Q: How does a nanobody grip a largely helical surface where small hydrophobic side chains lie among glutamates and arginines? The target is 5-carboxymethyl-2-hydroxymuconate isomerase from Paracoccaceae.

Target sequence: MPHIVLEHGGLDQPLHPLMQALAEAVAAHPAVPRDAVKVRAHRVDYLLLSGEPSFAHVTLRLMDTRGADQHSELADAVMEVLRRDLPETCALCVETVAIPKASFRKR

Starting nanobody: QVQLQESGGGSVQAGGSLTLSCAASGYIDNSLFSGWFRQAPGKENEGVAAIFGESGLTTYADSVKGRFTISRDNAKDTVYLRMNSLKPEDTAIYYCASLIFDPEEGRWYRYWGQGTQVTVSS

Here is the predicted structure of the unmutated complex.
């Protein structure tokens, strides 16, 4: 169940198209069920950066049953979206985090 | 409106090759990605391959890695799937899809083709 967590600050643009593109880019991966992807965004009001006027950081949370190649491929897809949709001056990071399937519960 | 049309399907012996084409009726430079999906009888729709428009980043299902190659020709608005070393398990209806931004509605839409049959006999 991929979860996309976008933390951002200093951006002056609507985020719904970005969030949709993120969900679709992850769902484009052949190993990802289309209806499994969830996206949320958190605006950070106070930030200190090394000169950049804005940032976007995606944490892509993936079940621990996925291998390292899938983590890398999904991170690359997410970075593709961020580079396309955000200003060149925006600091961009993508990381993946494994969710322990044995302790995960959902409804 | 964007319309997608697949071609190149057919019947082939195991070990053979086919190349599928997906022609777009609109300008596909506006697409975030294009991809191929397939559905075999009695099975769920599954992703096969995807290609991203700006970087050319490609992804593949594990079952087709090393055998299938997705590519794009922007001058022809066409996406290809070259399928080598075909197996009976590759038998399915193959669909192309593209994610394209609609500036009037301010959102992305995924467009689908009608599908083309690939049959691999042993």
């Amino acid at each position: 169940m991929p979860h996309i967590v976008l933390e951002h600050g200093g951006l002056d643009q609507p985020l719904h198209p970005l969030m949709q593109a993120l969900a679709e880019a992850v769902a484009a991966h052949p190993a990802v069920p289309r209806d499994a992807v969830k996206v949320r965004a958190h605006r950070v009001d106070y930030l200190l950066l090394s000169g950049e006027p804005s940032f976007a950081h995606v944490t892509l949370r993936l079940m621990d049953t996925r291998g390292a190649d899938q983590h890398s491929e999904l991170a690359d897809a997410v970075m593709e979206v961020l580079r396309r949709d955000l200003p060149e001056t925006c600091a961009l990071c993508v990381e993946t985090v494994a969710i322990p399937k044995a302790s995960f519960r959902k409804r | 409106q964007v319309q997608l049309q697949e071609s190149g399907g057919g019947s082939v012996q195991a070990g053979g090759s086919l190349t599928l084409s997906c022609a777009a009726s609109g300008y596909i430079d506006n697409s975030l990605f294009s991809g191929w999906f397939r559905q075999a009888p009695g099975k769920e729709n599954e992703g096969v391959a995807a290609i991203f428009g700006e970087s050319g980043l490609t992804t593949y299902a594990d079952s087709v890695k090393g055998r299938f190659t997705i590519s794009r020709d922007n001058a022809k608005d066409t996406v290809y799937l070259r399928m080598n070393s075909l197996k009976p398990e590759d038998t399915a209806i193959y669909y192309c899809a593209s994610l394209i931004f609609d500036p009037e509605e301010g959102r992305w839409y995924r467009y689908w083709g009608q599908g083309t049959q690939v049959t691999v006999s042993s």

A: It has to cover the nonpolar patches while leaving each charge a partner or access to water. All structures and binding changes discussed here are computed predictions, not measurements.

Q: How does the candidate L32V+L99Y+G106Y fare?

A: It scores far below the start, which remains the working design. Originally, Leu32 in CDR1 rests on target Ala21 and Val81, while in CDR3 Leu99 meets target Glu24 and Gly106 grazes target Pro17. The candidate has no reliable predicted pose, so contacts cannot explain the drop.

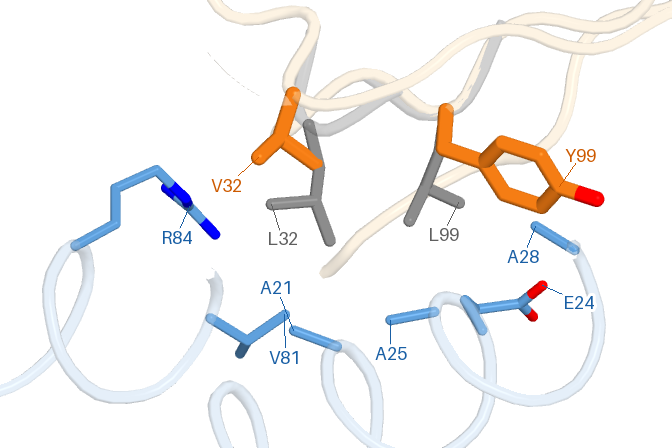
L32V and L99Y near target Ala21, Glu24 and Val81, with old side chains gray, new ones orange and target residues blue. These views use one predicted model apiece and draw its polar contacts as dashes; the text follows the consensus of the predictions, so the two can differ.

Q: What about L32F+F33Y+E54D?

A: This is predicted to impair binding severely. Phe32 leaves target Ala21 and reaches Ala25, Glu80 and Arg84, while Tyr33 keeps its predecessor's contacts. In CDR2, the shorter Asp54 loses the salt bridge to target Arg84 and the backbone hydrogen bond to Glu80. Neighboring contacts go too, suggesting a displaced loop.

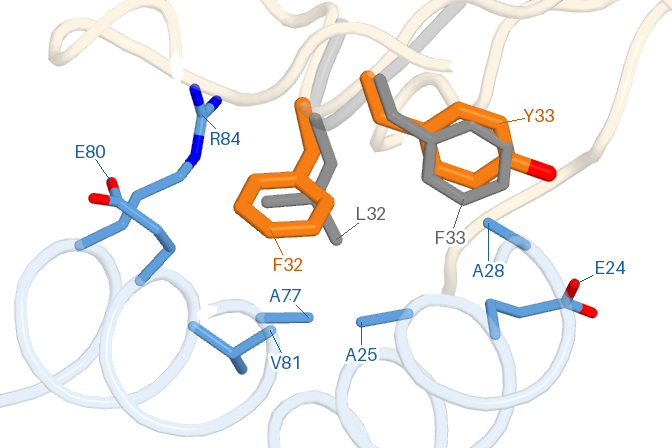
L32F and F33Y among target Glu24, Ala28, Val81 and Arg84.

Q: What does S55Y do?

A: It is expected to reduce affinity. Binder Ser55 hydrogen-bonds to target Glu80 through both backbone and side chain, whereas tyrosine leans on target Arg83 instead. Binder Glu54 also loses its links to Glu80 and Arg84, so the new packing apparently fails to repay the lost polar contacts.

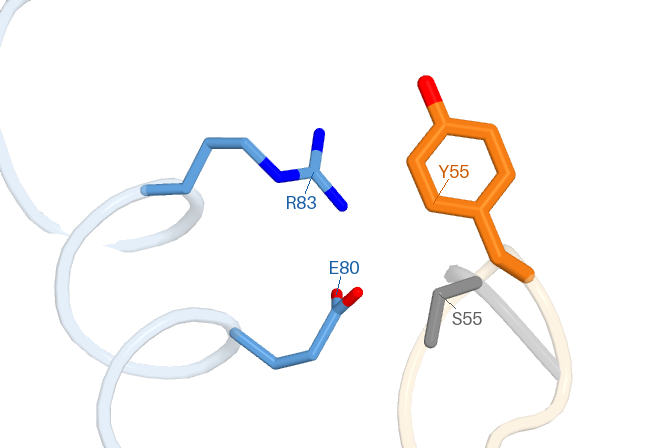
S55Y beside target Glu80 and Arg83.

Q: And N30M, in CDR1?

A: It scores below the working design. Methionine lies against target Arg84, but the backbone hydrogen bond from binder Asn30 disappears. The binder's Glu54 salt bridge and CDR2 backbone bonds to target Glu80 go with it, hinting that the two loops depend on each other.

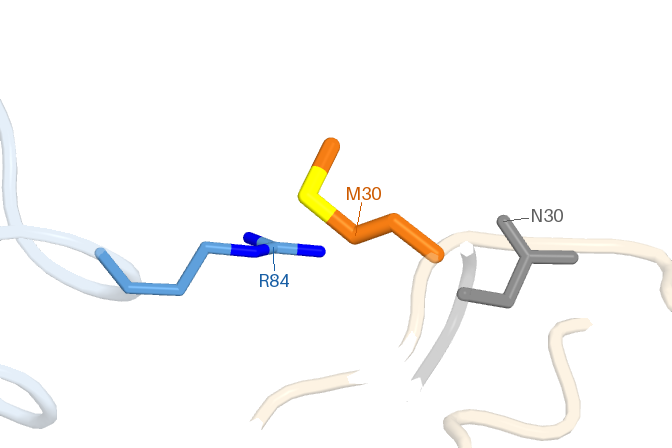
N30M next to target Arg84.

Q: How does S31D+L57D+L99N compare?

A: A large loss of affinity is expected. Binder Ser31 had a backbone bond to target Arg84, Leu57 covered target Asp76 and Ala77, and Leu99 met target Glu24. No dependable pose emerges afterward. A carboxylate near Asp76 could be repelled, but that is only an inference.

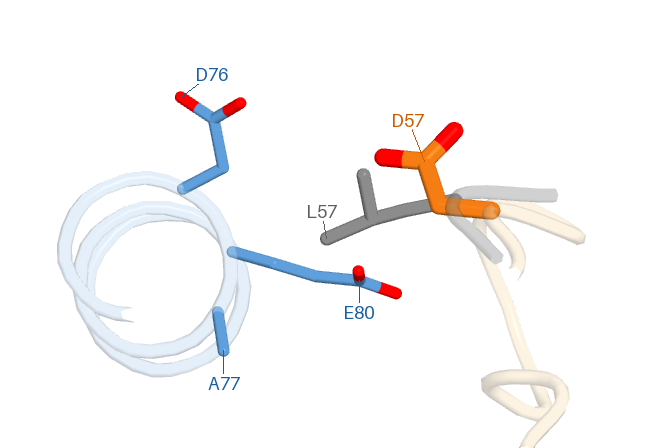
L57D near target Asp76, Ala77 and Glu80.

Q: What happens with T59I?

A: This swap is predicted to improve binding and enters the working design. Thr59 in CDR2 touches target His29 and Glu73, and isoleucine keeps both while adding target Pro30. Replacing a hydroxyl with more hydrocarbon plausibly suits those rings, even though binder Glu54 loses its backbone bond to Glu80.

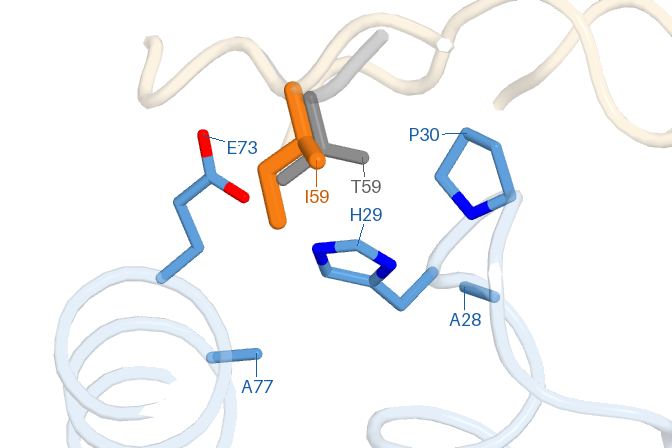
T59I beside target His29, Pro30 and Glu73.

Q: Does R107H change anything?

A: It scores about level with the working design and is not kept. Arginine and histidine at this CDR3 position both only brush target Gln20, so little seems to be at stake.

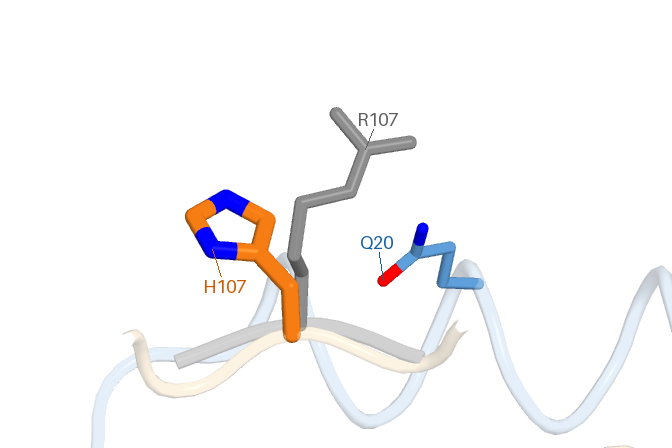
R107H near target Gln20.

Q: And E54V?

A: Predicted binding is essentially unchanged, so binder Glu54 stays. Valine gives up the salt bridge to target Arg84 and only skims Glu80. That bridge may be worth little, as is common for charge pairs exposed to water.

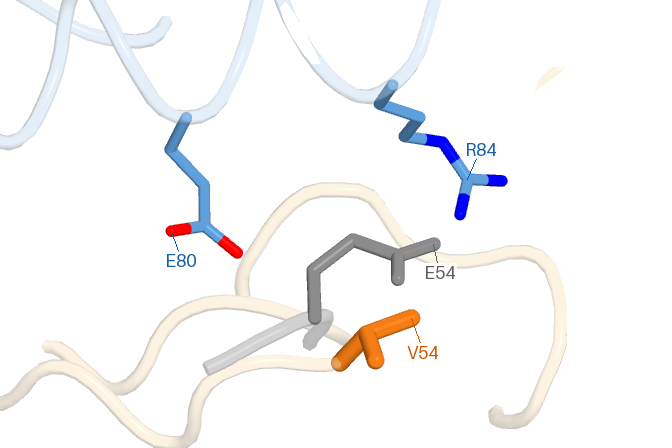
E54V near target Glu80 and Arg84.

Q: What about N30Q+L57I?

A: The pair is expected to reduce affinity. The longer Gln30 loses the backbone bond to target Arg84, and Ile57 hardly reaches target Asp76 and Glu80, where leucine sat closely. Both swaps preserve chemical class, which points to length or branching, though neither is isolated.

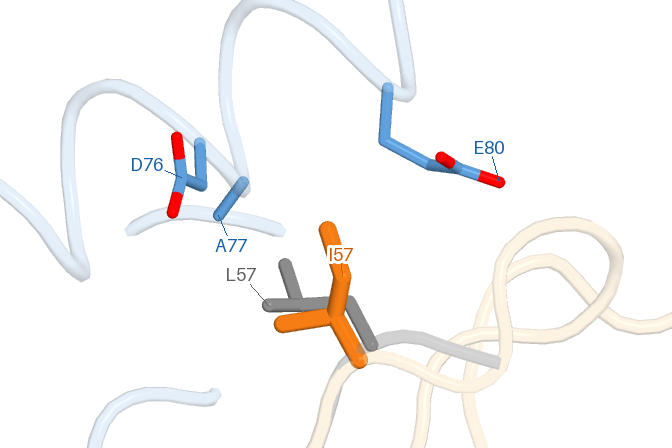
L57I beside target Asp76, Ala77 and Glu80.

Q: How does R107T score?

A: About the same as the working design, and it is set aside. Threonine turns a glancing contact with target Gln20 into a hydrogen bond, while binder Ile59 slips off target Pro30. An added hydrogen bond need not bring a net gain.

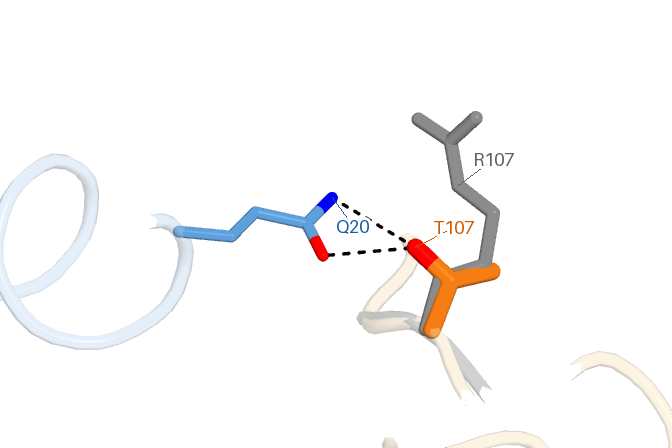
R107T next to target Gln20.

Q: What comes of S31P+I59L?

A: It scores above the working design, and both swaps carry forward. Binder Ser31 by now only grazes target Arg84, and Pro31 restores the backbone bond, perhaps by stiffening CDR1. Leu59 holds target His29 and Glu73 but releases Pro30. Binder Ala50 and Phe52 also settle onto target Ala28. Neither swap can take sole credit.

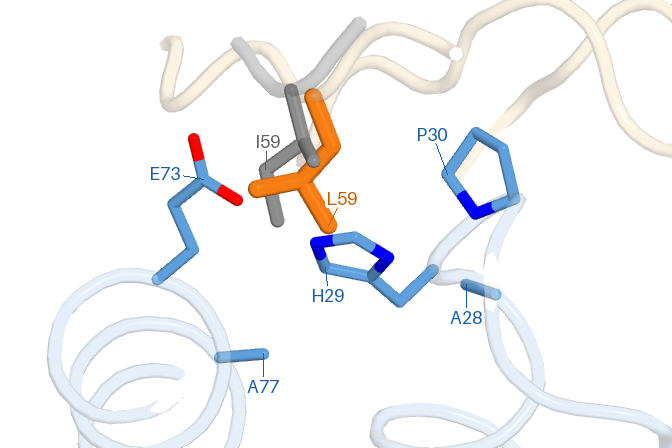
I59L among target Ala28, His29, Pro30 and Glu73.

Q: And L32I+G106A+R110G?

A: These are predicted to impair binding greatly. Ile32 trades target Ala21 for Arg84, and Ala106 stays marginal to target Pro17. Gly110 removes CDR3's salt bridge to target Glu24 and its packing against Arg34. That loss is a plausible cause, though CDR2 packing thins as well.

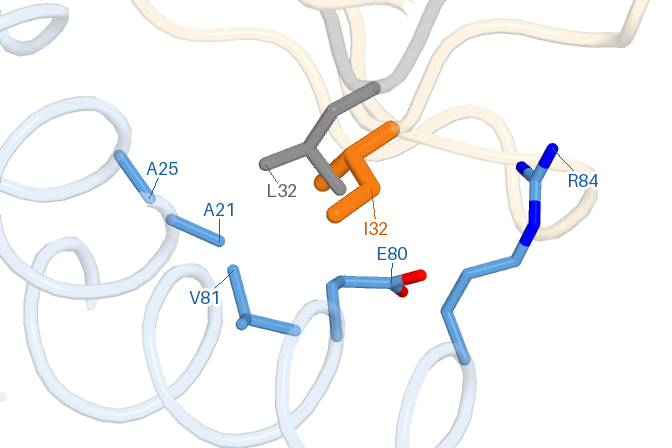
L32I near target Ala21, Val81 and Arg84.

Q: What is predicted for G53S+S55Y+R107V?

A: It is expected to enhance affinity and becomes the working design. Where Gly53 scarcely met the target, Ser53 hydrogen-bonds to its Arg84. Tyr55 keeps the backbone bond to target Glu80, lies across Met79, Glu80 and Arg83, and hydrogen-bonds to Arg83. Binder Gly56 gains a backbone bond to Glu80, while Val107 remains peripheral. Since S55Y alone scored below the start, tyrosine's value seems to depend on its surroundings, possibly Ser53 or the swaps adopted earlier.

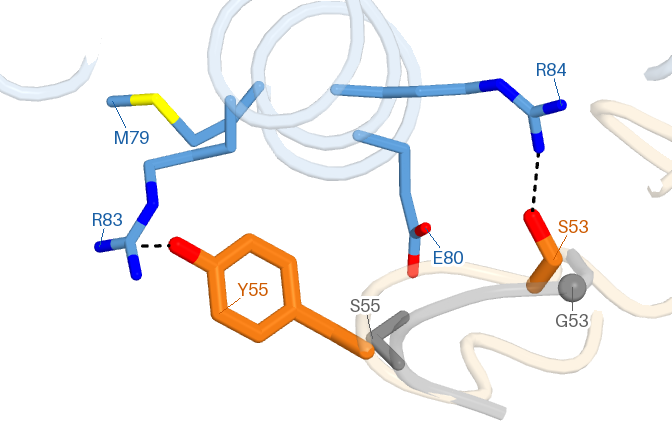
S55Y and G53S with target Met79, Glu80, Arg83 and Arg84.

Q: How about S53T+E54Q+R110Y?

A: No clear change in affinity is expected, and the working design stands. Thr53 loses the bond to target Arg84, and Gln54 largely withdraws from the same helix. Tyr110, however, hydrogen-bonds to target Glu24 and Arg34 and removes the positive charge that sat near Arg34. Gains there may offset the CDR2 losses.

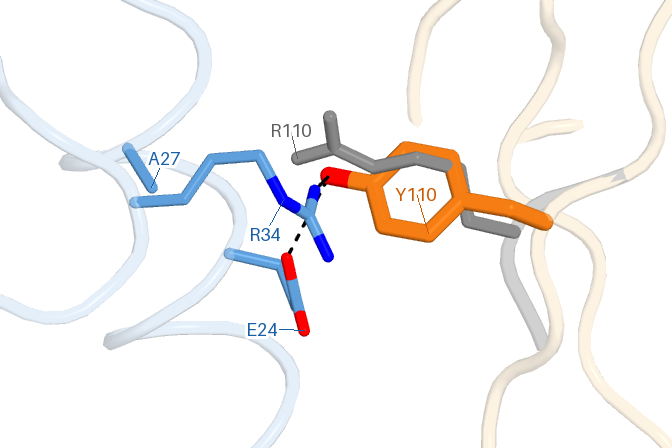
R110Y beside target Glu24, Ala27 and Arg34.

Q: Where does P31E+Y55N+L57R land?

A: Far below the working design. Glu31 loses the backbone bond to target Arg84, and the small Asn55 gives up tyrosine's broad contact with target Met79, Glu80 and Arg83. Arg57 retains only target Asp76. The new charges look complementary, yet neither forms a salt bridge.

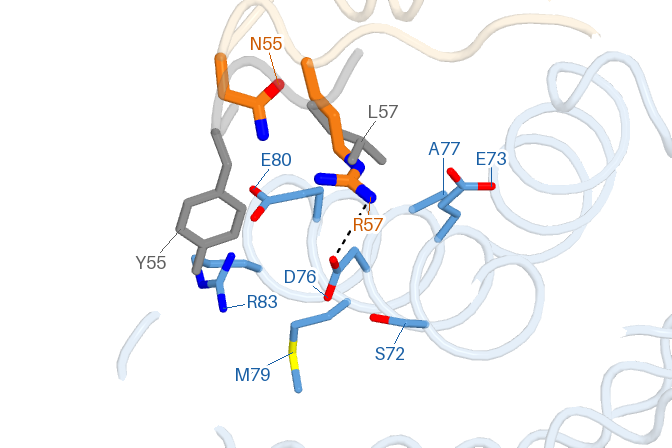
L57R and Y55N along target Asp76, Met79, Glu80 and Arg83.

Q: What does L57F do alone?

A: It is predicted to impair binding. Phenylalanine keeps leucine's packing partners and adds target Glu73, but loses the backbone bond to Glu80. Binder Ser53 and Glu54 lose hydrogen bonds too, so the bulkier ring may nudge CDR2 out of position.

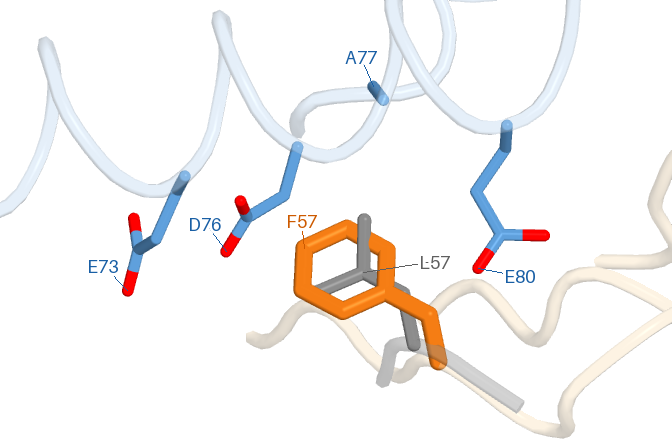
L57F against target Glu73, Asp76, Ala77 and Glu80.

Q: And G56T+L59I+R110G?

A: This candidate scores far below the working design. Thr56 loses glycine's backbone bond to target Glu80, Ile59 regains target Pro30, and Gly110 again abandons target Glu24 and Arg34. Isoleucine was acceptable earlier, making the other two swaps the likelier causes.

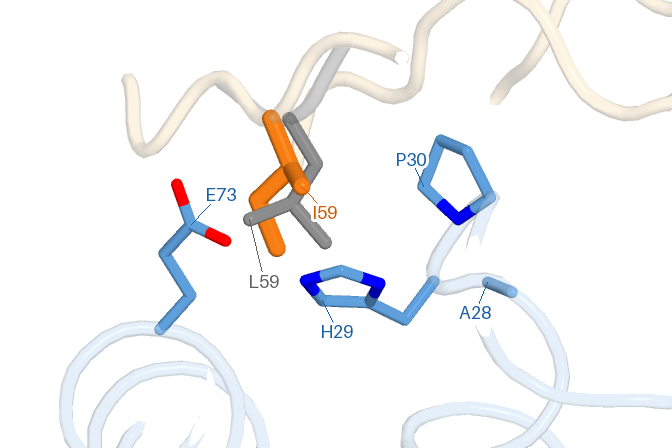
L59I near target His29, Pro30 and Glu73.

Q: Which design is best overall?

A: The one carrying S31P+G53S+S55Y+T59L+R107V, which scores far above the start and has a confidently predicted interface.

Its sequence: QVQLQESGGGSVQAGGSLTLSCAASGYIDNPLFSGWFRQAPGKENEGVAAIFSEYGLTLYADSVKGRFTISRDNAKDTVYLRMNSLKPEDTAIYYCASLIFDPEEGVWYRYWGQGTQVTVSS

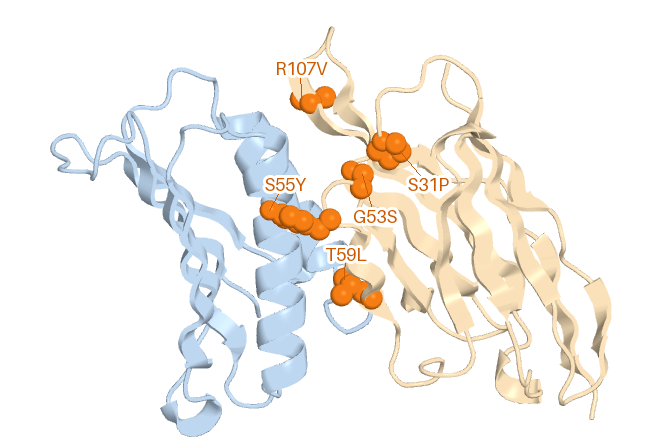
The whole final complex, with the target pale blue, the binder pale orange and side chains that differ from the start as orange spheres.

Q: So what does this target want from a binder?

A: The predictions favor loops that present their backbone to target Glu80 and Arg84. Binder Asn30 and Pro31, joined by the Ser53 hydroxyl, engage Arg84, while positions 54 to 57 surround Glu80. In that setting, tyrosine fits at 55, glycine at 56 and leucine at 57.

Around those bonds, they favor hydrophobic cover: binder Leu32, Phe33 and Phe52 over the target's alanines and Val81, leucine or isoleucine at 59 beside target His29, and binder Trp108 against target Pro17, Gln20 and Ala21. Binder position 110 appears to need a long side chain able to bond with target Glu24, such as arginine or possibly tyrosine. Position 107 and the charge at 54 seem to matter little.

The predictions disfavor methionine at 30 and phenylalanine at 57, along with combinations that replace Leu32 or Leu99, put a charge at 57 or cut 110 back to glycine. Extra packing is generally a poor trade when it costs several of the hydrogen bonds to target Glu80 and Arg84.